# An antibody Fv at the surface of MmcQ

On the bacterial protein MmcQ, our antibody Fv covers a helical surface of mixed hydrophobic, polar and charged side chains, together with neighbouring loops and a little of a strand.

Target sequence: MNQREMLLTYAAGQYGTSPEYLWKNFPSYAVLRHNNMRAKWYALIANVPKMKLGLKEAGNVEIANFKCIPELIGALRQDKNILPAYHMNKEHWITVVLDNNFPDDELCRLMEESYRLTE

Starting Fv: VH: QVQLVQSGAEVKKPGSSVKVSCKASGGSVNKYPLSWVRQAPGQGLEYLGEVFIKFGIPNYNKKFKGRVTITADKSTSTAYMELSSLRSEDTAVYYCARLPRPGPRQQKLPHYWGQGTMVTVSS VL: DVVMTQSPLSLPVTLGQPASISCRSSQSLLYYNGDNGLNWFQQRPGQSPRRLIYKASNRDSGVPDRFSGSGSGTDFTLKISRVEAEDVGVYYCMQDLQFPRTFGQGTKLEIK

Predicted complex (target, then binder):
């Protein structure tokens, strides 16, 4: 099971949410949002060019965006898999590269924190 | 078909702890969290928390934070709920359950409940 | 936490007569698509709870059609069109929108 599939399975079971694919031109972009009327996004999972993330390698990579407490973002970005948010407010969000090297349990913890922050 | 089998009844003294087990078998039990719900005699249902057995990640009701520990053993498909510093008001039937949330765009999913475990706290 | 308030807490009913149970939440249970994260459970004496209704108005598998749910937002109702002896037990509403899940206090349905 790849990490996209793991996160979607966890979100379905834990939060009762299914991914939304809002852009026909970007079919890999999966939005996870709350079921309530505020319907805030708590995660975005996408396949993006590595160059768009500031990486020097060719090709694409899977990413996940999560909301974070701003005070923690600097410390979190010490991890090589954690980058400045792609397409999101960099003061409140992070991007995690889903390359199977970042621990699955830490991914779920980051998503759980994002869910709580976007309630 | 999912089955949830809980450990037997317990009698405990105030100040001690209790650990209730819930063995899950069948179907897609690992795709959804296993919940813990209690019911004091003559009272209603109260949600304690949940754990994803496959990932070992618990989520706690803040009311019980610091006293309840929910864990899982993936190899045996068993979840555990441990309640410490027991008081007489912790006397209750403790249920484990699989209670998937059917979100706005999800189909209904069946609920399964364990048989319940009576925990009695008395001197 | 979302507070769920049921009324009545005790409901004596004559066999064959209708019964109605109210549930009110301290905040809206609406999903963004107009569905509601509200469930009804039945607990017969000595048994584990059983879901009757999900998303406020949908009967679970094997639930008789004399049970129906209605309501939206913060006010919900469970109705039994003709009470039968097997309906004795305690009925709970539960919200499914926000963690932790929270239950109403329960409504004890008795014959007579």
């Amino acid at each position: 099971m790849n990490q996209r599939e793991m996160l979607l399975t966890y979100a379905a079971g834990q939060y009762g949410t299914s991914p939304e694919y809002l852009w026909k031109n970007f079919p890999s972009y999966a939005v996870l949002r709350h079921n309530n009327m505020r319907a805030k996004w708590y995660a975005l999972i996408a396949n993006v060019p590595k160059m768009k993330l500031g990486l020097k390698e060719a090709g694409n990579v899977e990413i996940a965006n999560f909301k974070c407490i701003p005070e923690l973002i600097g410390a979190l970005r010490q991890d090589k898999n954690i980058l400045p948010a792609y397409h999101m407010n960099k003061e409140h969000w992070i991007t995690v590269v889903l390359d199977n090297n970042f621990p699955d349990d830490e991914l779920c913890r980051l998503m759980e924190e994002s869910y709580r922050l976007t309630e | 078909q999912v089955q949830l089998v809980q450990s037997g009844a317990e009698v405990k003294k105030p100040g001690s702890s209790v650990k209730v087990s819930c063995k899950a078998s069948g179907g897609s039990v690992n795709k959804y969290p296993l919940s813990w719900v209690r019911q004091a005699p003559g009272q209603g249902l109260e949600y304690l928390g949940e754990v994803f057995i496959k990932f070992g990640i618990p989520n706690y009701n803040k009311k019980f934070k610091g006293r309840v520990t929910i864990t899982a053993d993936k190899s045996t498909s068993t979840a555990y709920m441990e309640l410490s510093s027991l008081r007489s008001e912790d006397t209750a039937v403790y249920y484990c359950a699989r209670l998937p949330r059917p979100g706005p765009r999800q189909q209904k999913l069946p609920h399964y409940w364990g048989q319940g475990t009576m925990v009695t706290v008395s001197s | 936490d979302v507070v769920m308030t049921q009324s009545p807490l005790s409901l004596p009913v004559t066999l064959g007569q209708p019964a109605s149970i109210s549930c009110r939440s301290s905040q809206s249970l609406l999903y963004y698509n107009g569905d509601n994260g509200l469930n009804w459970f039945q607990q017969r004496p000595g048994q584990s709870p059983r879901r009757l209704i999900y998303k406020a108005s949908n009967r679970d598998s094997g639930v008789p059609d004399r049970f129906s749910g209605s309501g939206s937002g913060t006010d919900f109702t469970l109705k039994i069109s003709r009470v039968e002896a097997e309906d004795v037990g305690v009925y709970y509403c539960m919200q499914d929108l926000q963690f932790p899940r929270t239950f109403g206090q329960g409504t004890k349905l008795e014959i007579k």

All structures and effects here come from computation, not from experiment. H: and L: mark the binder's heavy and light chains, each numbered sequentially, and residues without a prefix belong to MmcQ. Each step makes replacements in the parent sequence, the best design so far.

## The heavy-chain loops and their surroundings

Problem 1. What happens to binding in the H:Arg101Glu + L:Tyr32Ile variant?

Solution. It is predicted to go down. In the parent, H:Arg101 hydrogen-bonds to the Gln14 backbone and rests on Tyr15, while L:Tyr32 hydrogen-bonds to Glu20 and lies against Arg33, Asn35 and Ala39. The variant cannot be placed reliably. Losing those hydrogen-bond donors may matter, but we cannot blame either replacement alone.

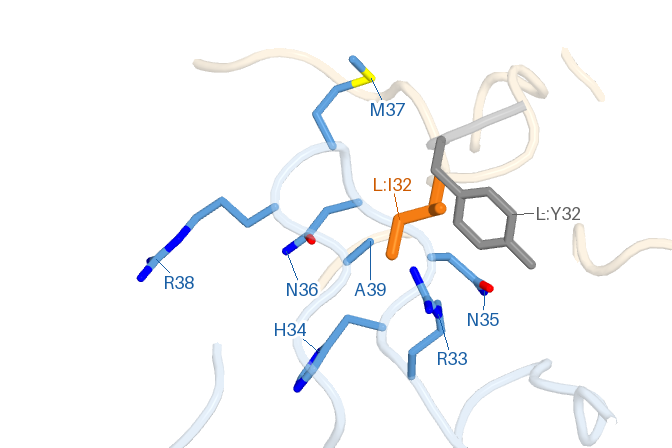
L:Tyr32Ile is laid onto the parent's pose near Arg33, Asn35 and Ala39, with the old side chain gray, the new one orange and target residues blue. These views use one predicted model apiece and draw its polar contacts as dashes; some don't hold up in repeat predictions, and the text doesn't count them.

Problem 2. Does H:Gly56Ser + H:Ile57Val undermine what the parent sequence already does well?

Solution. No, it improves predicted binding, and both replacements carry forward. H:Ile57 touches Asp105 and Cys108, whereas the smaller valine meets Tyr10 and Cys108. Position H:56 makes no lasting contact either way. The H:Pro58 backbone now hydrogen-bonds to Arg109 and L:Phe99 reaches Arg116, although H:Arg105 loses its salt bridge to Glu20. The Fv seems to settle differently against the helices.

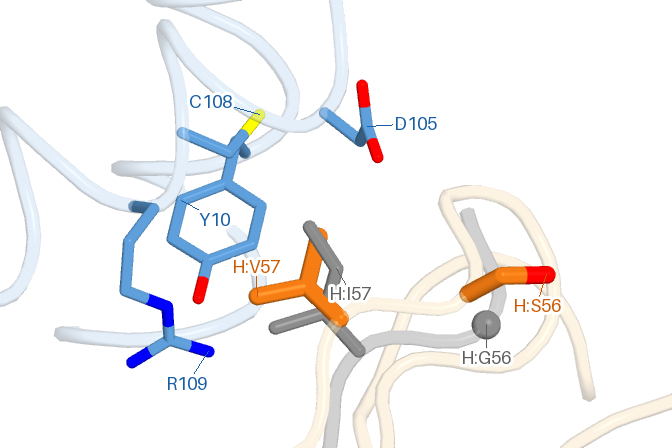
H:Gly56Ser + H:Ile57Val is shown with Tyr10, Asp105, Cys108 and Arg109.

Problem 3. Is H:Pro33Leu a gain-of-affinity replacement?

Solution. No, it sharply reduces predicted affinity. The proline sits against Gln14, and with leucine no dependable binding arrangement emerges. Perhaps this spot needs proline's compact ring or its restraint on the backbone.

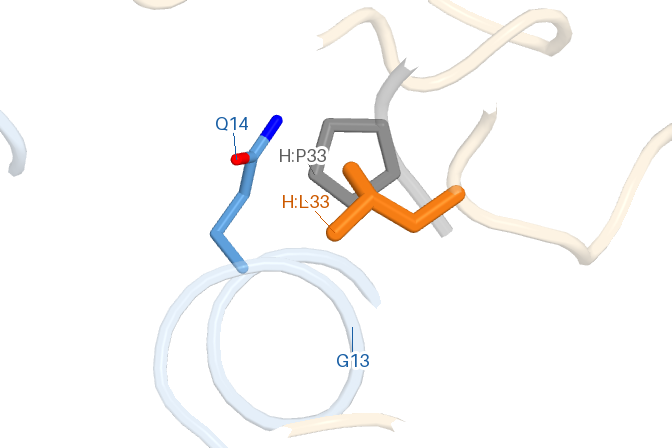
H:Pro33Leu appears beside Gly13 and Gln14.

Problem 4. Does the H:Val57Ile + H:Pro104Val variant bind MmcQ more tightly than the parent sequence?

Solution. No; modelled binding is far weaker. H:Val57 contacts Tyr10 and Cys108, and H:Pro104 contacts Asn35, but the variant's placement is uncertain. Since the starting design accommodates isoleucine, we might suspect the lost proline, though this step does not isolate it.

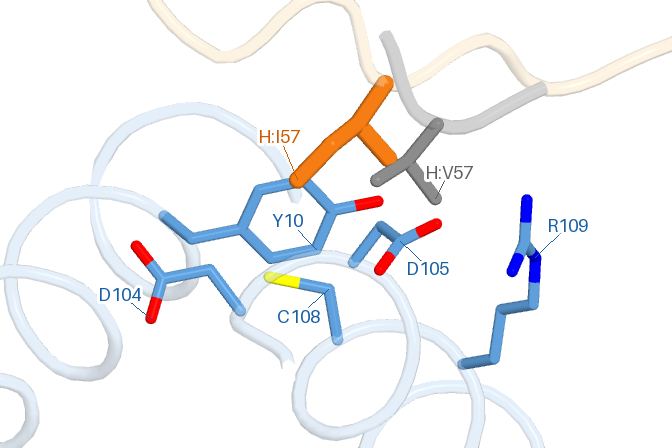
H:Val57Ile is drawn with Tyr10, Asp105 and Cys108.

Problem 5. What happens to binding with H:Asn59Glu?

Solution. It is expected to fall steeply. The neutral asparagine hydrogen-bonds to Arg109, Glu112 and Arg116, while the glutamate variant finds no convincing fit. A longer, negative side chain may be repelled by Glu112 despite the nearby arginines.

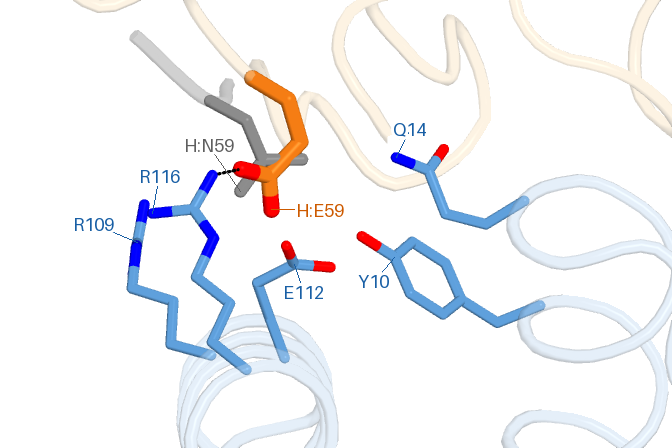
H:Asn59Glu is shown near Arg109, Glu112 and Arg116.

## Polar sites at Glu20 and Gln14

Problem 6. Does L:Tyr32Arg undermine the parent's hold on MmcQ?

Solution. No, it is predicted to build on it, and arginine joins the parent sequence. By now the tyrosine engages only Asn35, through packing and a backbone-to-backbone hydrogen bond. Arginine keeps both, forms a salt bridge with Glu20, hydrogen-bonds to the His34 backbone and lies along Arg33 and Met37. These gains apparently outweigh having the positive Arg33 nearby.

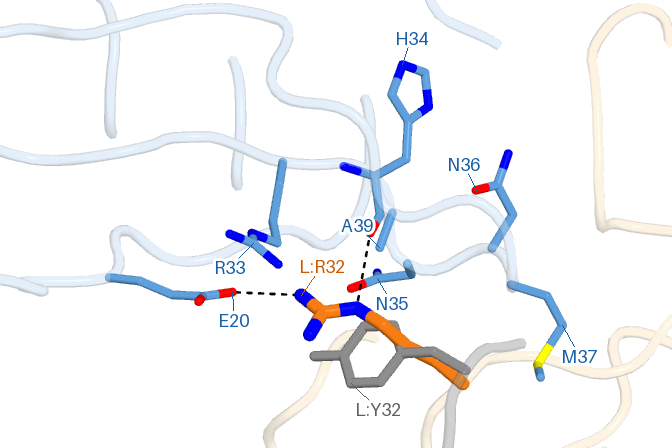
L:Tyr32Arg appears with Glu20, Arg33, His34, Asn35 and Met37.

Problem 7. Does H:Phe52Asn + L:Arg101Pro bring a gain in affinity?

Solution. Yes, computed affinity improves, and both replacements are kept. H:Phe52 leans on Tyr10, Gly13 and Gln14. Asparagine retains the Tyr10 contact and hydrogen-bonds to Gln14, plausibly a better match for that amide, and H:Pro102 now meets Tyr15. Neither residue at L:101 steadily touches MmcQ, but the proline could help indirectly by shaping its loop.

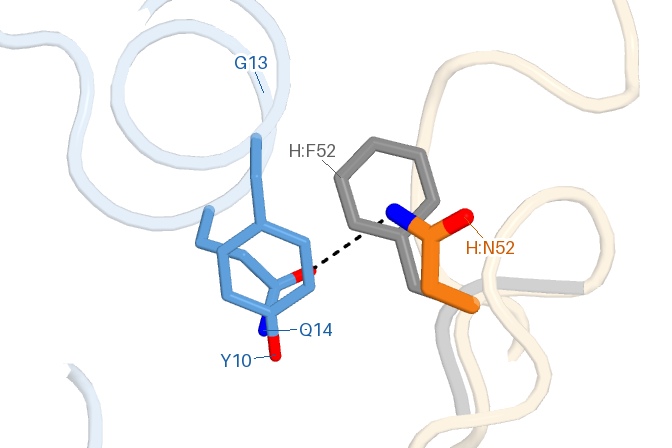
H:Phe52Asn is drawn beside Tyr10, Gly13 and Gln14.

## The Asn35 loop and the Met6 patch

Problem 8. Does the L:Tyr31Ala variant bind more tightly than the parent sequence?

Solution. No; predicted binding is weaker. Tyrosine rests against Asn35, which alanine hardly reaches, and H:Arg101 loses its hydrogen bond to Gln14. A methyl group may be too small to support this loop contact.

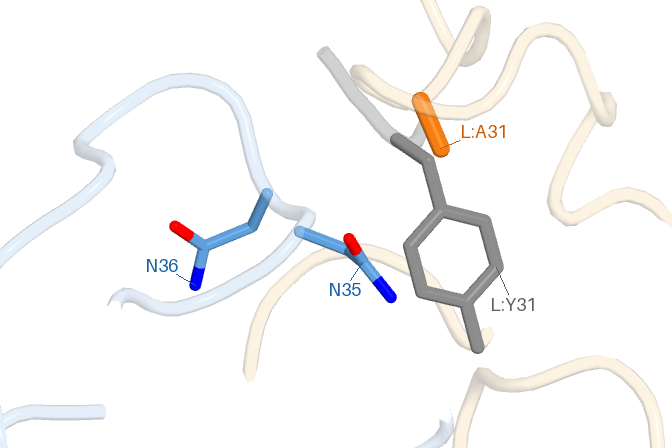
L:Tyr31Ala is shown with Asn35 and Asn36.

Problem 9. What happens to binding in the H:Phe55Tyr + L:Tyr31Gln variant?

Solution. It is predicted to stay put, so the parent stands. Like phenylalanine, H:Tyr55 covers Met6 and Tyr10, and it adds Asp104, Asp105 and Cys108. L:Gln31 preserves the Asn35 contact. Meanwhile H:Val57 leaves Tyr10 and Asp105, so contacts may simply be redistributed.

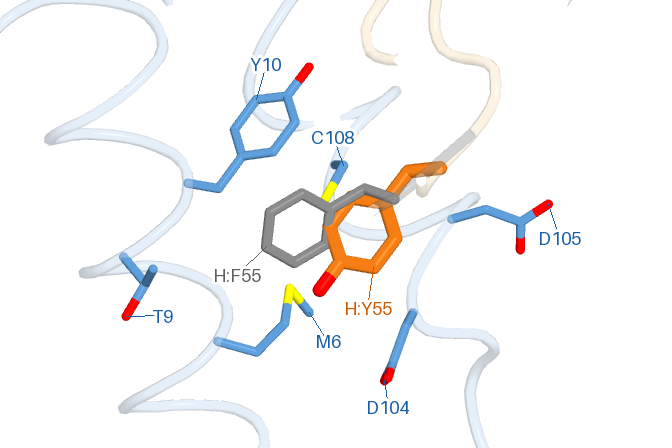
H:Phe55Tyr appears with Met6, Tyr10, Asp104, Asp105 and Cys108.

Problem 10. Does L:Tyr31Ser undermine what the parent does well?

Solution. Yes, modelled binding suffers. Serine still contacts Asn35, but H:Pro102 leaves Tyr15 and H:Glu50 approaches the like-charged Glu112. Taken with alanine, this suggests that a small residue here lets the wider interface shift unfavorably.

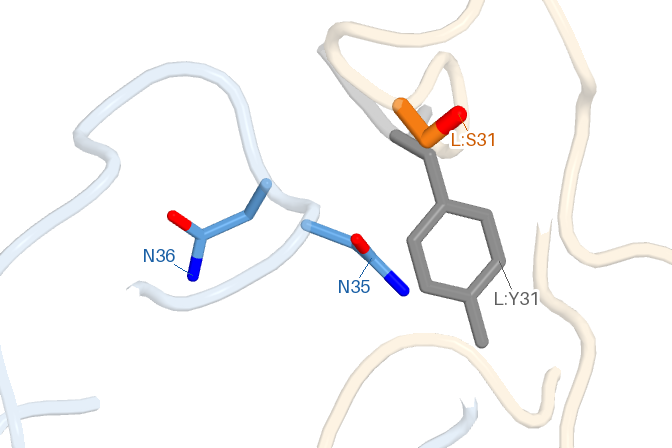
L:Tyr31Ser is drawn next to Asn35 and Asn36.

Problem 11. Is L:Leu30Trp + L:Leu97Asn a gain-of-affinity pair?

Solution. No, predicted affinity is about the same, and neither replacement is kept. Tryptophan settles against Met37, which L:Leu30 only grazes, while L:97 stays marginal at Asn36 and Glu119. H:Val57 trades Tyr10 and Asp105 for Arg109. Extra packing at this edge brings no evident net benefit.

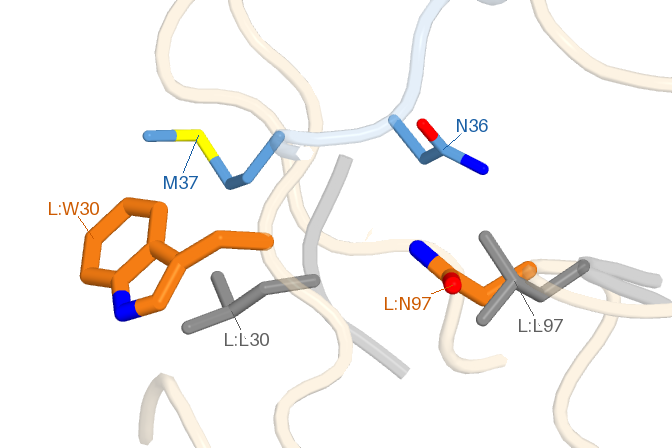
L:Leu30Trp + L:Leu97Asn is shown with Asn36 and Met37.

Problem 12. Does the L:Tyr31Phe variant hold MmcQ more tightly than the parent?

Solution. No, computed binding is essentially unchanged, and tyrosine stays. Either ring lies against Asn35, so the hydroxyl seems dispensable. The hydrogen bond from H:Arg101 to Gln14 disappears here too, so its loss alone is unlikely to explain the alanine result.

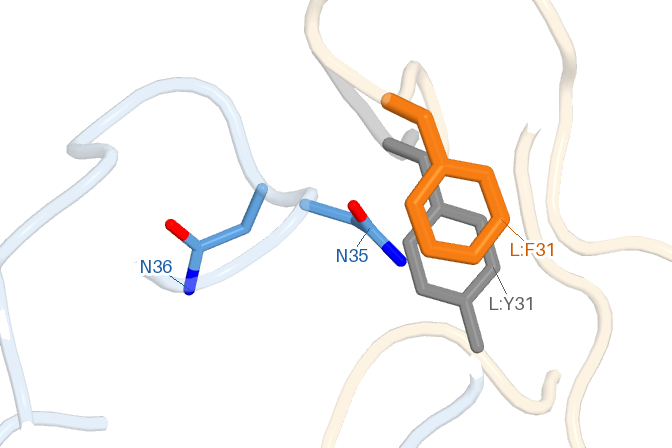
L:Tyr31Phe appears beside Asn35 and Asn36.

Problem 13. What happens to binding with L:Leu30Val + L:Tyr31His?

Solution. It is predicted to drop greatly. Histidine keeps the Asn35 contact, and valine, like leucine, only brushes the target loop. Heavy-chain contacts with Gln14, Tyr15 and Asp105 disappear, but milder outcomes share those losses. The contacts do not explain so large a drop.

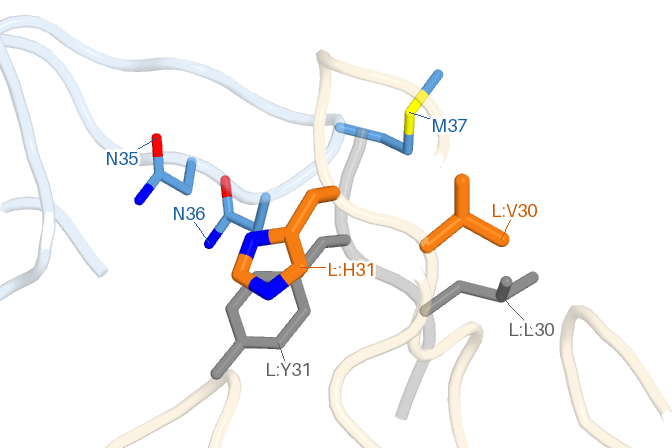
L:Leu30Val + L:Tyr31His is drawn with Asn35, Asn36 and Met37.

Problem 14. Does H:Phe55Asp + L:Leu30Asp undermine the parent's interface?

Solution. Yes, severely, according to the prediction. H:Phe55 covers Met6 and Tyr10, and L:Leu30 skims Met37, but the variant yields no trustworthy complex. Both replacements put charge beside hydrophobic groups, where shedding water is probably costly, and we cannot separate their effects.

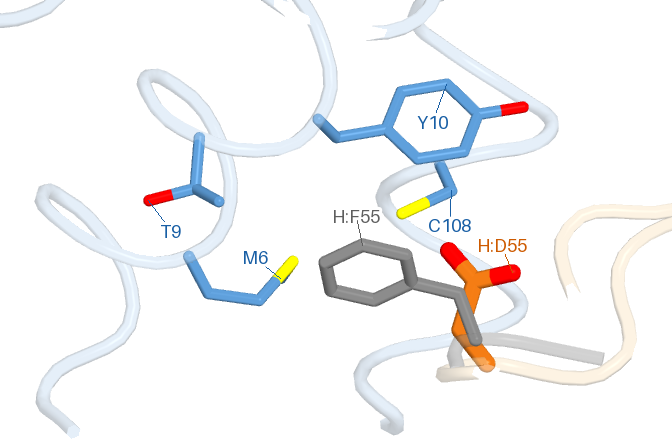
H:Phe55Asp is laid onto the parent's pose near Met6, Tyr10 and Cys108.

## In and around CDR-H3

Problem 15. Does H:Pro102Ala + H:Arg105Pro raise affinity?

Solution. No, expected affinity is about level, and the parent remains. Alanine loosens the Tyr15 contact, while H:Pro105 just reaches Gly16, where arginine has no stable partner. H:Arg101 may compensate by exchanging its Gln14 hydrogen bond for Tyr15 packing and a Glu112 salt bridge.

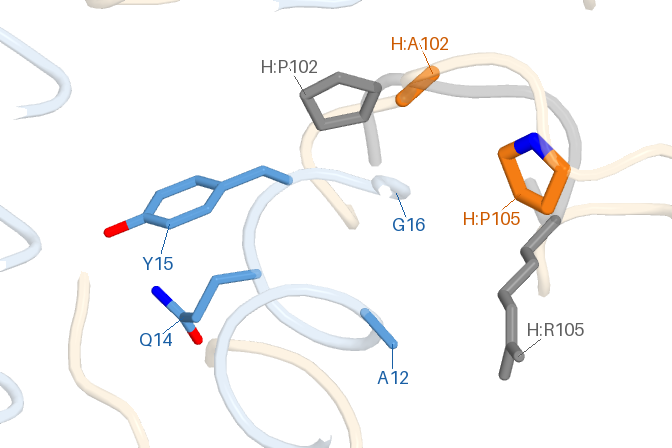
H:Pro102Ala + H:Arg105Pro is shown near Gln14, Tyr15 and Gly16.

Problem 16. Does the H:Asn59Gly + H:Arg101Lys variant bind more tightly than the parent sequence?

Solution. No, modelled binding hardly changes, and the pair is set aside. Glycine gives up the hydrogen bond and packing with Glu112, and lysine only grazes Gln14, where arginine makes a hydrogen bond. A new bond from the H:Ser56 backbone to Arg109 may offset these losses.

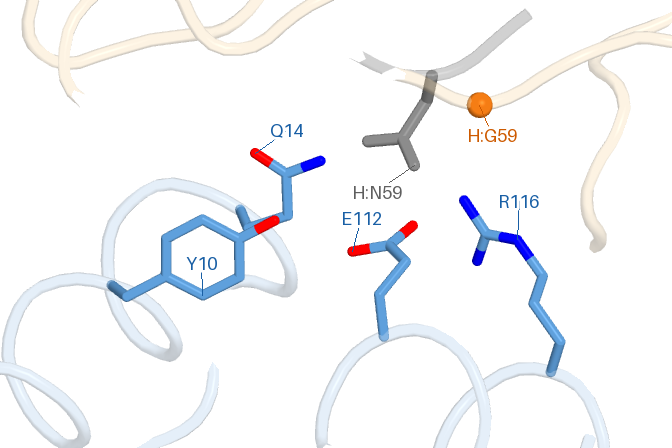
H:Asn59Gly appears with Tyr10, Gln14, Glu112 and Arg116.

Problem 17. What happens to binding in the H:Lys108Asn variant?

Solution. It is predicted to hold steady, and lysine stays. Neither side chain makes lasting contact with MmcQ, which probably explains the indifference.

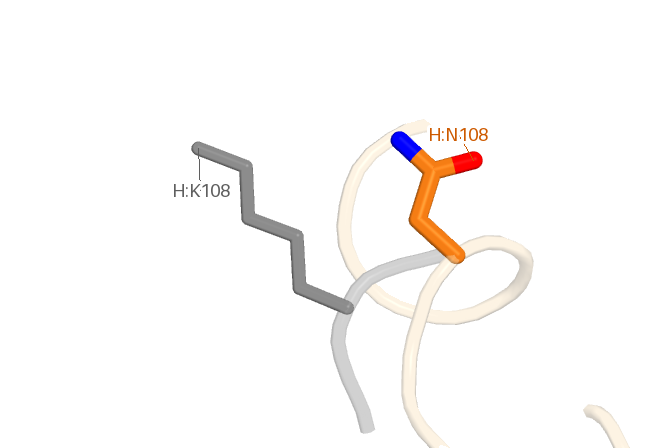
H:Lys108Asn is shown with no target residue close enough to draw.

## The whole interface

The best design comes from step 7 and carries H:Phe52Asn + H:Gly56Ser + H:Ile57Val + L:Tyr32Arg + L:Arg101Pro. Its predicted binding is far better than the starting design's, with moderate confidence in the modelled interface.

Final Fv: VH: QVQLVQSGAEVKKPGSSVKVSCKASGGSVNKYPLSWVRQAPGQGLEYLGEVNIKFSVPNYNKKFKGRVTITADKSTSTAYMELSSLRSEDTAVYYCARLPRPGPRQQKLPHYWGQGTMVTVSS VL: DVVMTQSPLSLPVTLGQPASISCRSSQSLLYRNGDNGLNWFQQRPGQSPRRLIYKASNRDSGVPDRFSGSGSGTDFTLKISRVEAEDVGVYYCMQDLQFPPTFGQGTKLEIK

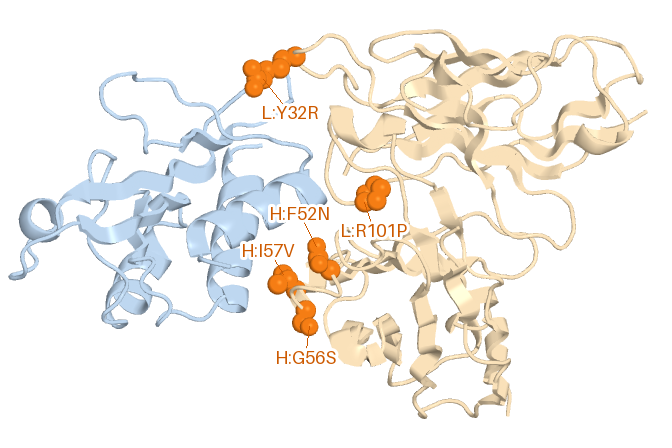
The final complex shows MmcQ in pale blue and the Fv in pale orange, with side chains that differ from the start as orange spheres.

What, then, does MmcQ want from a binder? On the helices, the predictions favor an aromatic ring at H:55 over Met6 and Tyr10, and proline at H:33 against Gln14. They also favor valine at H:57 by Cys108 and a hydrogen-bonding asparagine at H:52, though each arrives with a partner replacement. Near Glu112, H:59 seems best left uncharged, and a positive residue appears to suit H:101.

At the Asn35 loop, the clearest predicted gain is arginine at L:32, which reaches both Glu20 and the loop backbone. Beside it, L:31 does well with tyrosine or phenylalanine, and glutamine is tolerated in a pair.

The predictions argue against small residues at L:31, leucine at H:33 and glutamate at H:59. With less certainty, because the evidence comes from pairs, they also discourage aspartate at the hydrophobic contacts, histidine at L:31 and the loss of H:Pro104.